Our starting design is a 64-residue minibinder with three helices, set against a largely helical face of prolactin from Clupeocephala, a group of bony fishes. Every structure here is computed rather than measured, so each effect on binding is a prediction.

Here is the target: MPAFTTTVKTVWILLCSLAPPVVPSPLCAGAPGCPVMSLANLFDRVIQHSARMHGISSDLHQEFEQQLVPSRNHIGRVSRTCHTSSILTPTDKENAQRMTREELTEVILKLLVAWTDPLWHFQQRLKHQNDLNLSEDKAEQVGRMVHELHSGVQKMAQKMQMLGMIGNFVSGLSSPDPQTPPDSSEWHQLQSSDLLHCLRRDSNKVLNYLKILKCRIVPQHGC

And the starting binder: MREFTDEELDRAYFMNDDDDDGDPEERERLFDAALNRQDADARRLAAAEPPFGGLSFMEYIEAA

Modelled complex:
């Protein structure tokens, strides 16, 4: 009888000691190795990569602008339409901050996906015919970085979902390409000015939306 | 030629350049001024050491 009673008490005490901890939250502010800290580091890495992509985009835009007659560019730039105009983006800071975490993540992903095909075609055009002497290396870099950022933001979304910081997130996985690539090289030529302007605009939007999203998800980490 | 306020520049970070509002030349100046400010900030951020810089970006993403 004593041995059985002792054994049952010991097992019961161990099971109670191993009962689910009262620490169910993944939010562990400041603890090293915390999943929230890992997510904050992922945001920082993705944001830095986005800043690099935007810088390259701005460099390409500047290279193009330096090689054209400035007066013609002023006229053409006043009425510009981007292929991403069909993507509903917040157009001021307050609207961006009012979007849900899910909606903002979706907008970022839609913008990145919308740039994959146009940048690949742009890169191919420069390899084939580089009349404007634009940096082929920069064009390759930005095209690659759009794919890399897409992967990084998908990883961020998966981690946010696993941590319960966003709900089920399934929208925007297929390419919402508002403009099918044309079957003529003349389309590529006519769109070069608009393409680089729109890339500079949209890479800036991606960078700013990522910063806003980070501060909403991990507000205690560099905000 | 006037300087834009920080509030005007902050709003312009998000604007579309195809709207019908206001003076098109002023909007072009505002857009360029906002992007020039953002370009400087982005270049400083891009030049910083990456977090956990021993991995390439894709290596980091795949490991995360």
């Amino acid at each position: 009888m004593p041995a059985f009673t002792t054994t049952v008490k010991t097992v019961w005490i161990l099971l109670c000691s191993l009962a689910p901890p009262v620490v169910p939250s993944p939010l562990c502010a400041g603890a090293p190795g915390c999943p929230v800290m890992s997510l904050a580091n992922l945001f920082d890495r993705v944001i830095q990569h986005s800043a690099r992509m935007h810088g390259i985009s701005s460099d390409l835009h500047q290279e193009f602008e330096q090689q054209l007659v400035p007066s013609r560019n002023h006229i053409g730039r006043v009425s510009r339409t981007c292929h991403t105009s069909s993507i509903l983006t917040p157009t001021d800071k307050e609207n961006a901050q009012r979007m849900t975490r899910e909606e903002l993540t979706e907008v970022i992903l839609k913008l990145l996906v919308a740039w994959t095909d146009p940048l690949w075609h742009f890169q191919q055009r420069l390899k084939h015919q580089n009349d404007l002497n634009l940096s082929e290396d920069k064009a390759e870099q930005v095209g690659r970085m759009v794919h890399e950022l897409h992967s990084g933001v998908q990883k961020m979304a998966q981690k946010m979902q696993m941590l319960g910081m966003i709900g089920n997130f399934v929208s925007g996985l297929s390419s919402p390409d508002p403009q099918t690539p044309p079957d003529s090289s003349e389309w590529h030529q006519l769109q070069s000015s608009d393409l680089l302007h729109c890339l500079r605009r949209d890479s800036n939007k991606v960078l700013n939306y990522l910063k806003i999203l980070k501060c909403r998800i991990v507000p205690q980490h560099g905000c | 030629m006037r300087e834009f306020t920080d509030e005007e520049l902050d709003r312009a970070y998000f604007m579309n350049d195809d709207d019908d509002d206001g003076d098109p030349e002023e909007r072009e100046r505002l857009f360029d001024a906002a992007l020039n400010r953002q370009d400087a900030d982005a270049r400083r951020l891009a030049a910083a050491e990456p977090p956990f810089g021993g991995l390439s970006f894709m290596e980091y993403i795949e490991a995360a």

From the binder's first helix, Phe14 rests among target residues including Lys93, Tyr209 and Ile212. The second helix runs past the target's Arg200, Asn204 and Ala51, mixing salt bridges with nonpolar contacts. A loop then passes target Arg45, and the third helix reaches target Glu148 and Lys155.

## Round 1: positions 17 and 61

Asp17Asn/Ile61Asp seems to diminish predicted affinity. In the loop after the first helix, Asp17 has a salt bridge to target Arg201 and a hydrogen bond to target His197, and neutral asparagine keeps neither. In the third helix, Asp61 gains a salt bridge to target Lys159 but gives up isoleucine's contact with target Gly152. Either substitution could be responsible, and the starting design remains the current lead.

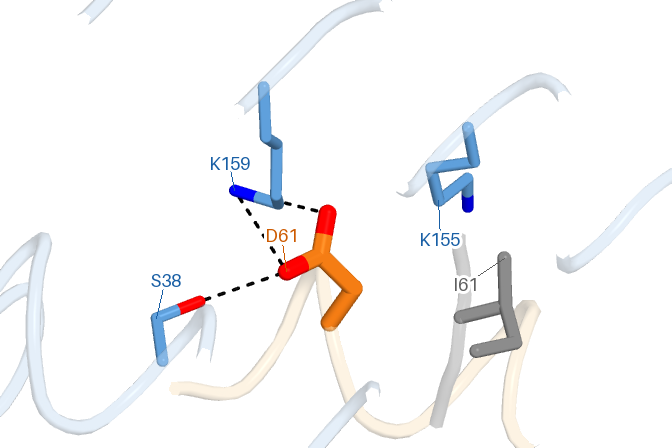
Ile61Asp, with the old binder laid onto the new pose: the old side chain is gray, the new one orange, and target Ser38, Lys155 and Lys159 blue. Only one of the repeated predictions is pictured each time, with dashes for its possible hydrogen bonds; some don't hold up in repeat predictions, and the text doesn't count them.

## Round 2: positions 14 and 61

Modelled engagement of the target by the Phe14Tyr/Ile61His variant wanes. Tyrosine keeps most of Phe14's neighbours but loses target Ala96. His61 hydrogen-bonds to target Ser151, while contact with target Gly152 again disappears. Both substitutions add polarity where nonpolar packing may be preferable, though we cannot separate their effects. We keep neither.

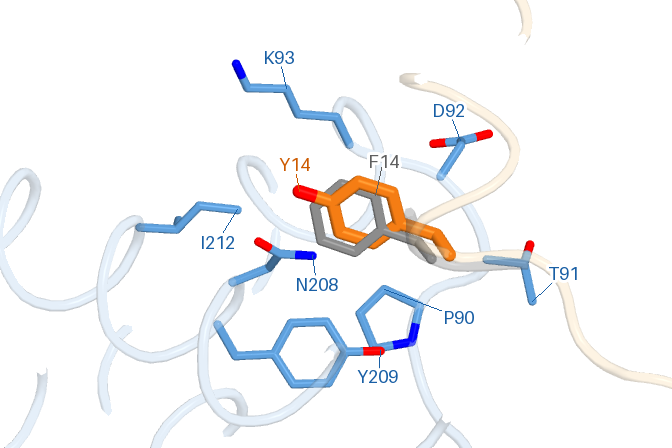
Phe14Tyr among target residues including Lys93, Tyr209 and Ile212.

## Round 3: position 11

Relative to the current lead, Arg11Glu strengthens the predicted association with the target. This first-helix arginine only grazes the target loop at Thr91 and Asp92. Glutamate lies against target Lys93 and hydrogen-bonds to its backbone, while the binder's Asp10 gains a salt bridge to the same lysine. A carboxylate can accept a backbone hydrogen bond and complements lysine's charge, which plausibly explains the gain. We carry Glu11 forward.

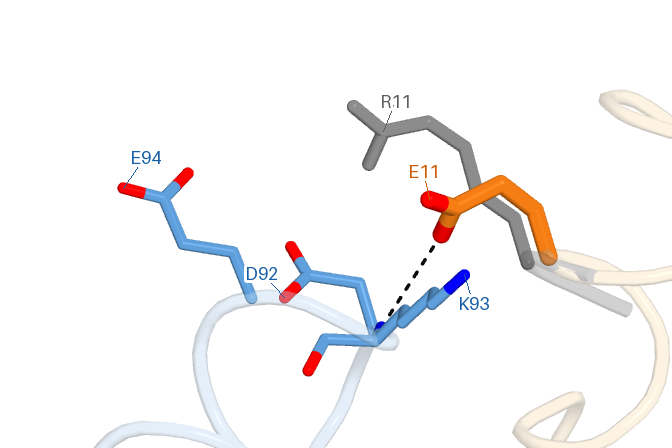
Arg11Glu beside target Asp92, Lys93 and Glu94.

## Round 4: positions 17 and 48

Asp17His/Ala48Gln appears to lower computed affinity. Histidine preserves the hydrogen bond to target His197 but loses the salt bridge to target Arg201, although the binder's Asp18 picks one up. Binder loop position 48 keeps its backbone hydrogen bond to the target's own Gln48. Both variants lacking Asp17 fare worse, suggesting that its charge matters, but each carries a second substitution. The lead stays.

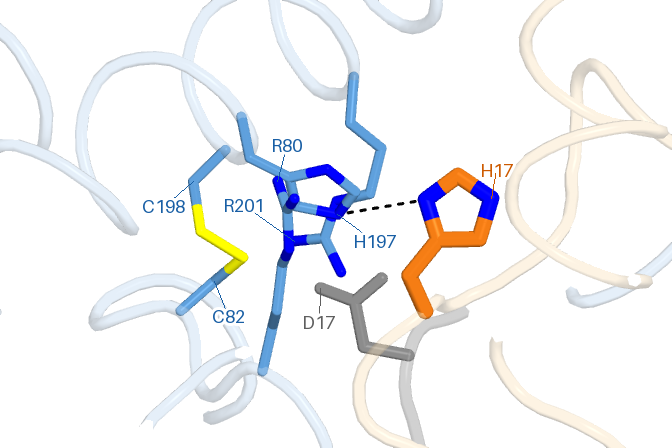
Asp17His near target Arg80, His197 and Arg201.

## Round 5: positions 25 and 52

Predicted engagement by the Glu25Lys/Phe52Val variant persists essentially unchanged. In the second helix, lysine drops Glu25's contact with target His74. In the following loop, Val52 trades phenylalanine's contact with target Asn41 for a backbone hydrogen bond to target Arg45. These positions may be tolerant, or the effects may cancel. Neither substitution is retained.

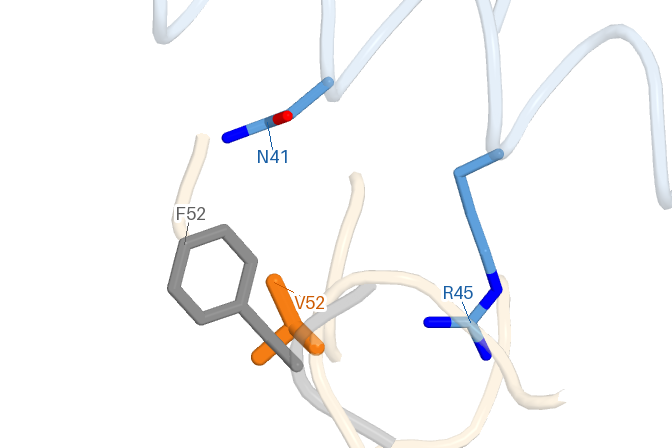
Phe52Val with target Asn41 and Arg45.

## Round 6: positions 13 and 31

Compared with the current lead, Tyr13Leu/Phe31Trp weakens the modelled association. Leucine in the first helix keeps the backbone hydrogen bond to target Asn204 but loses tyrosine's contact with target Asn208. In the second helix, tryptophan meets target His197 and Arg201 just as phenylalanine does. Lost packing or extra bulk could be the cost; the contacts don't settle it. We leave both behind.

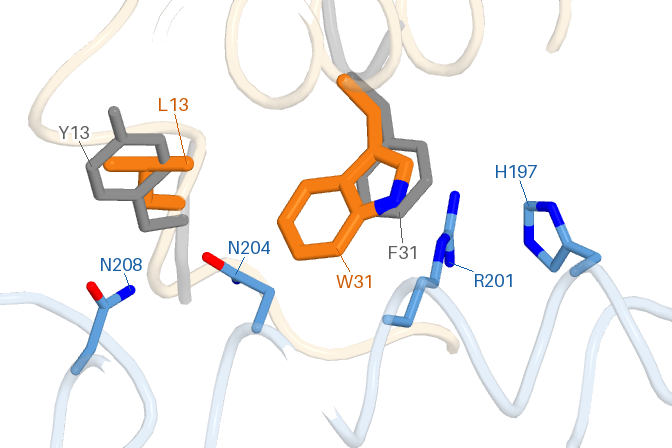
Phe31Trp and Tyr13Leu alongside target His197, Arg201, Asn204 and Asn208.

## Round 7: positions 46 and 55

Ala46Ile/Leu55Phe seems to enhance predicted affinity. Late in the second helix, isoleucine keeps alanine's contact with target Arg52 and adds target Ala51, while losing a backbone hydrogen bond to target Gln48. In the following loop, Phe55 rests against target Pro26, replacing Leu55's backbone hydrogen bond to target Arg45. Added nonpolar contact may help, though neither substitution can take the credit alone. This becomes the current lead.

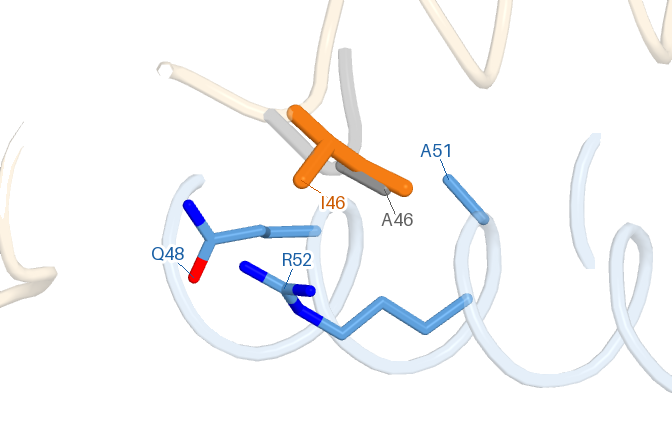
Ala46Ile beside target Gln48, Ala51 and Arg52.

## Round 8: position 11

Computed engagement by the Glu11Ile variant falls sharply. Isoleucine finds no lasting contact with the target, so glutamate's packing and hydrogen bond at target Lys93 both go, along with binder Asp10's salt bridge. A nonpolar side chain cannot accept that hydrogen bond, which suggests that glutamate offers more than the mere absence of arginine. We keep Glu11.

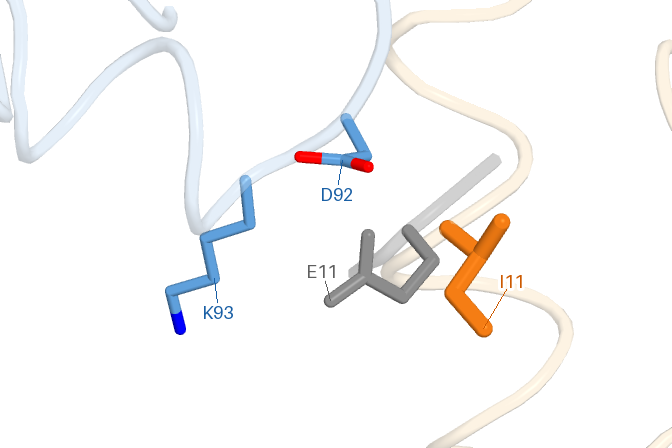
Glu11Ile with target Asp92 and Lys93.

## Round 9: positions 11 and 15

Against the current lead, Glu11Arg/Met15Arg greatly weakens the predicted association. Arg11 loses the hold on target Lys93. Just beyond the first helix, Arg15 loses methionine's backbone hydrogen bond to target Lys205 and only brushes the surface. Extra positive charge probably suits this basic neighbourhood poorly, although the pair doesn't tell us each substitution's share. The lead stands.

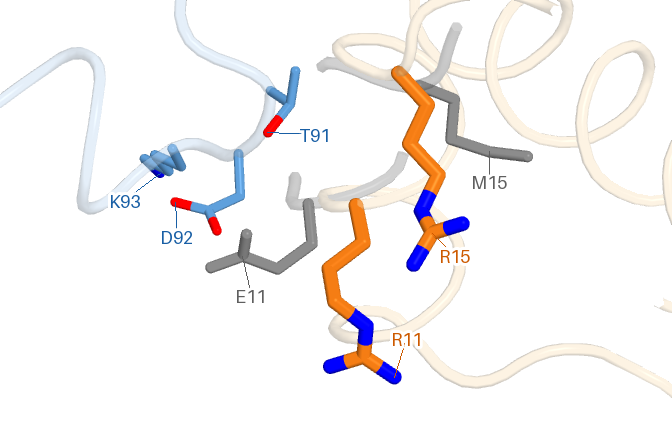
Glu11Arg and Met15Arg, shown with target Thr91, Asp92 and Lys93.

## Round 10: position 52

Phe52Tyr seems to leave modelled affinity intact. In this lead, phenylalanine touches the target's Pro24, Asp44, Arg45 and Gln48. Tyrosine settles against target Arg45 and His49, with a hydrogen bond to each. That looks like an even trade, and we stay with phenylalanine.

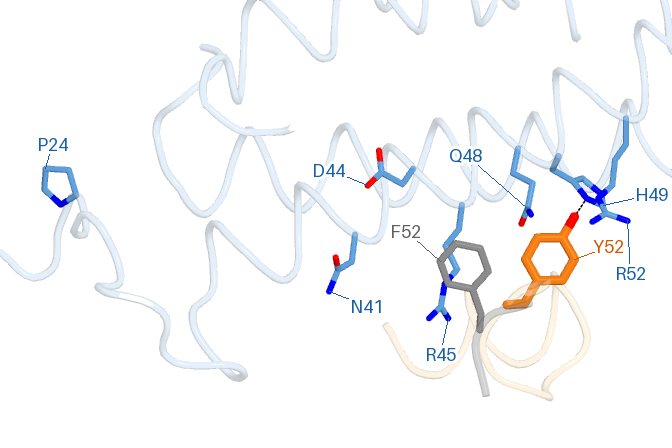
Phe52Tyr among target residues including Pro24, Arg45 and His49.

## Round 11: position 11

Predicted engagement by the single Glu11Arg variant drops steeply. Arginine merely skims target Thr91, and the hydrogen bond and packing at target Lys93 vanish again. So this substitution is enough for a large loss even with the binder's Met15 in place, probably because arginine cannot stand in for the carboxylate. Glu11 stays.

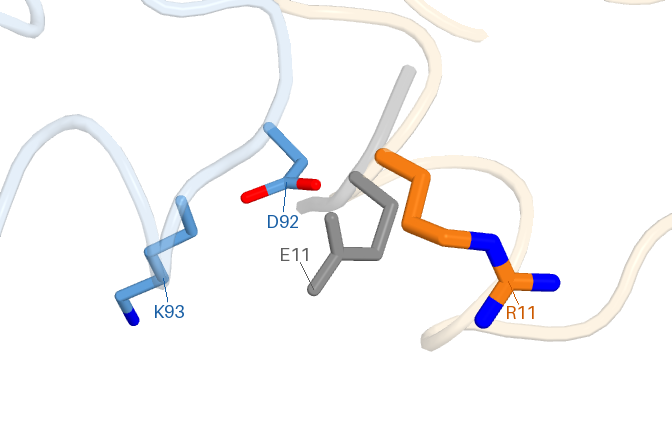
Glu11Arg near target Asp92 and Lys93.

## Round 12: positions 38 and 46

Relative to the current lead, Gln38Ser/Ile46Ala strengthens the computed association. In the second helix, Gln38 lies against target His54, Asn204 and Leu207, hydrogen-bonding to target Asn204 and Lys211. Serine sheds that packing and hydrogen-bonds to target His54 and Asn204, so a short polar group may fit better. Position 46 returns to alanine, losing target Ala51 but making backbone hydrogen bonds to target Gln48 and Arg52.

Notice that the design improves without Ile46, and despite losing binder Asp10's salt bridge, so neither looks essential. We carry both substitutions forward without knowing their separate contributions.

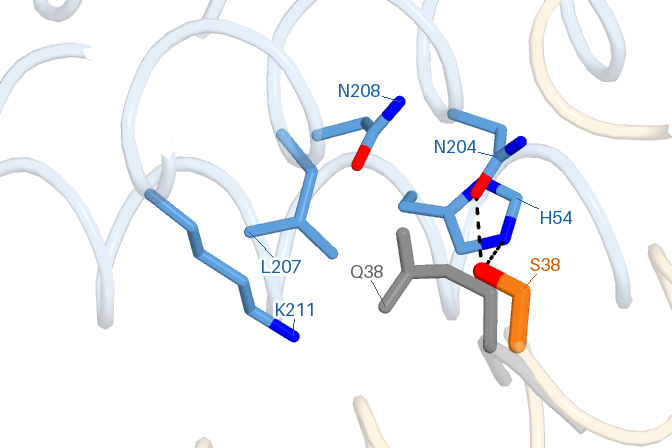
Gln38Ser among target His54, Asn204, Leu207, Asn208 and Lys211.

## Round 13: position 51

Pro51Asp appears to preserve predicted affinity. This loop proline sits against target Arg45 and makes a backbone hydrogen bond to it. You might expect aspartate to pair with the arginine, but it forms no stable contact. The binder's Phe52 now leans on target Asp44 and Arg45, perhaps compensating. We retain proline.

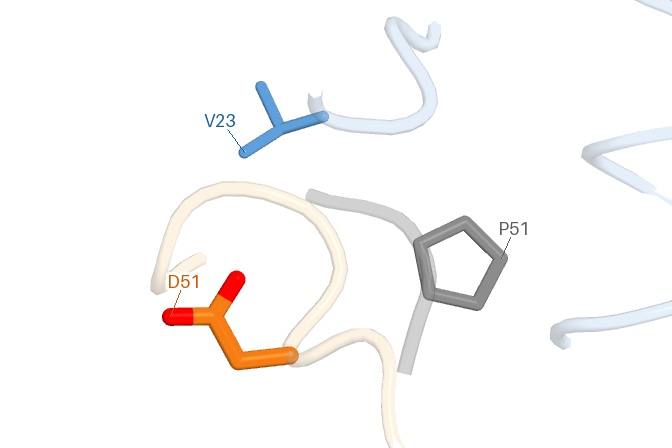
Pro51Asp with target Val23, the old binder laid onto the new pose.

## Round 14: positions 14 and 48

Modelled engagement by the Phe14Trp/Ala48Leu variant wanes dramatically. Tryptophan loses phenylalanine's contacts with target Pro90, Thr91 and Ile212, and its backbone hydrogen bond to target Lys205. The binder's Glu11 also lets go of target Lys93. Leu48 keeps alanine's backbone hydrogen bond, so an oversized ring at position 14 is the likelier cause, though it isn't tested alone. Neither is kept.

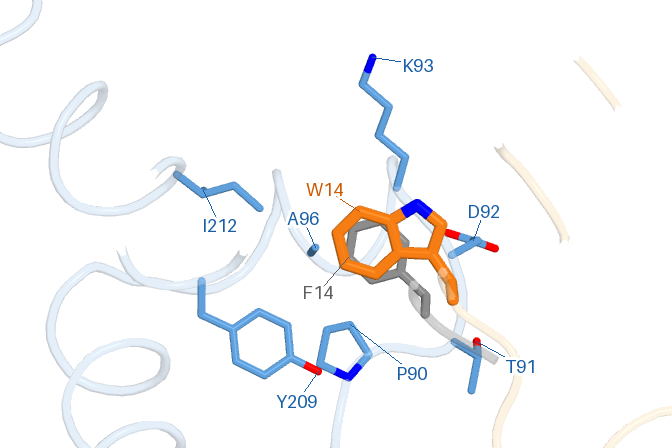
Phe14Trp among target residues including Pro90, Lys93, Tyr209 and Ile212.

## Round 15: positions 35 and 57

Compared with the current lead, Leu35Asn/Phe57Thr severely weakens the predicted association. In the second helix, asparagine retains leucine's contact with target Arg200 but loses target Asn204. In the third, threonine still meets target Arg45 and His49 but no longer reaches target Val46 and Glu148. Both replace hydrophobic surface with polar groups, and the lost packing probably accounts for the drop. The lead is unchanged.

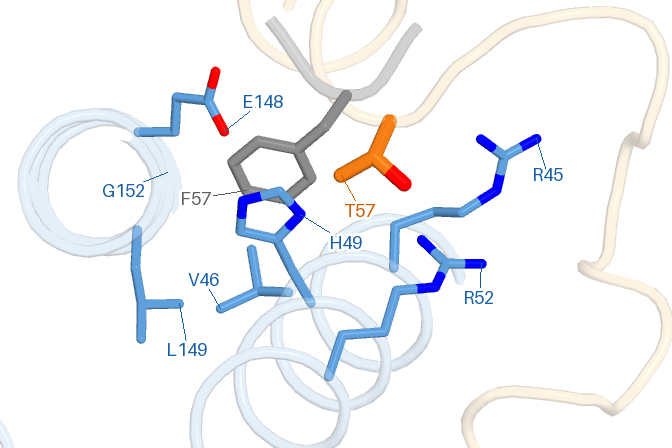
Phe57Thr near target Arg45, Val46, His49 and Glu148.

## Round 16: position 52

Phe52Tyr, now on the newer lead, seems to leave computed affinity about the same. Phenylalanine here touches target Met37 and makes a backbone hydrogen bond to target Arg45. Tyrosine instead rests on target Asn41 and hydrogen-bonds to it. This loop position apparently changes partners at little cost, and we keep phenylalanine.

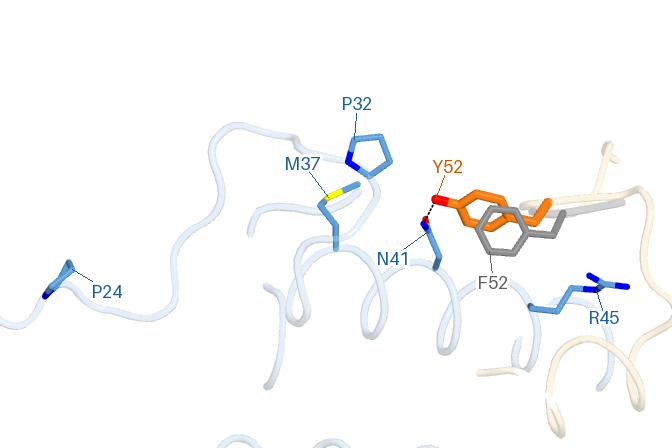
Phe52Tyr with target residues including Met37, Asn41 and Arg45.

## What the predictions favor

The best design overall comes from round 12: MREFTDEELDEAYFMNDDDDDGDPEERERLFDAALNRSDADARRLAAAEPPFGGFSFMEYIEAA

It differs from the start by Arg11Glu/Gln38Ser/Leu55Phe, and it is predicted to bind far better, with a confidently modelled interface.

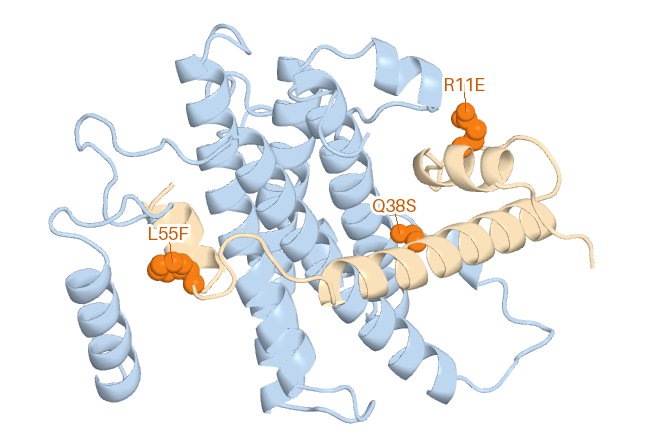
The whole final complex, with the target pale blue, the binder pale orange, and side chains that differ from the start as orange spheres.

So what does this target want? Most clearly, the predictions favor glutamate at binder position 11, accepting a hydrogen bond from the backbone of target Lys93.

The other preferences come from paired substitutions and are less certain. The models favor phenylalanine at binder position 14, against target Tyr209 and Ile212, and aspartate at 17, facing target Arg201. They favor keeping the binder's aromatic Tyr13 and Phe31 and its hydrophobic Leu35, Phe57 and Ile61. A small polar serine at 38 and an aromatic ring at 55 each belong to an improving pair, and alanine suffices at 46. Binder loop positions 51 and 52 tolerate the substitutions tried.

As for what to avoid in the binder, the predictions argue against arginine or isoleucine at 11 and, more tentatively, against enlarging the ring at 14, removing the negative charge at 17, or putting polar side chains at 35, 57 and 61.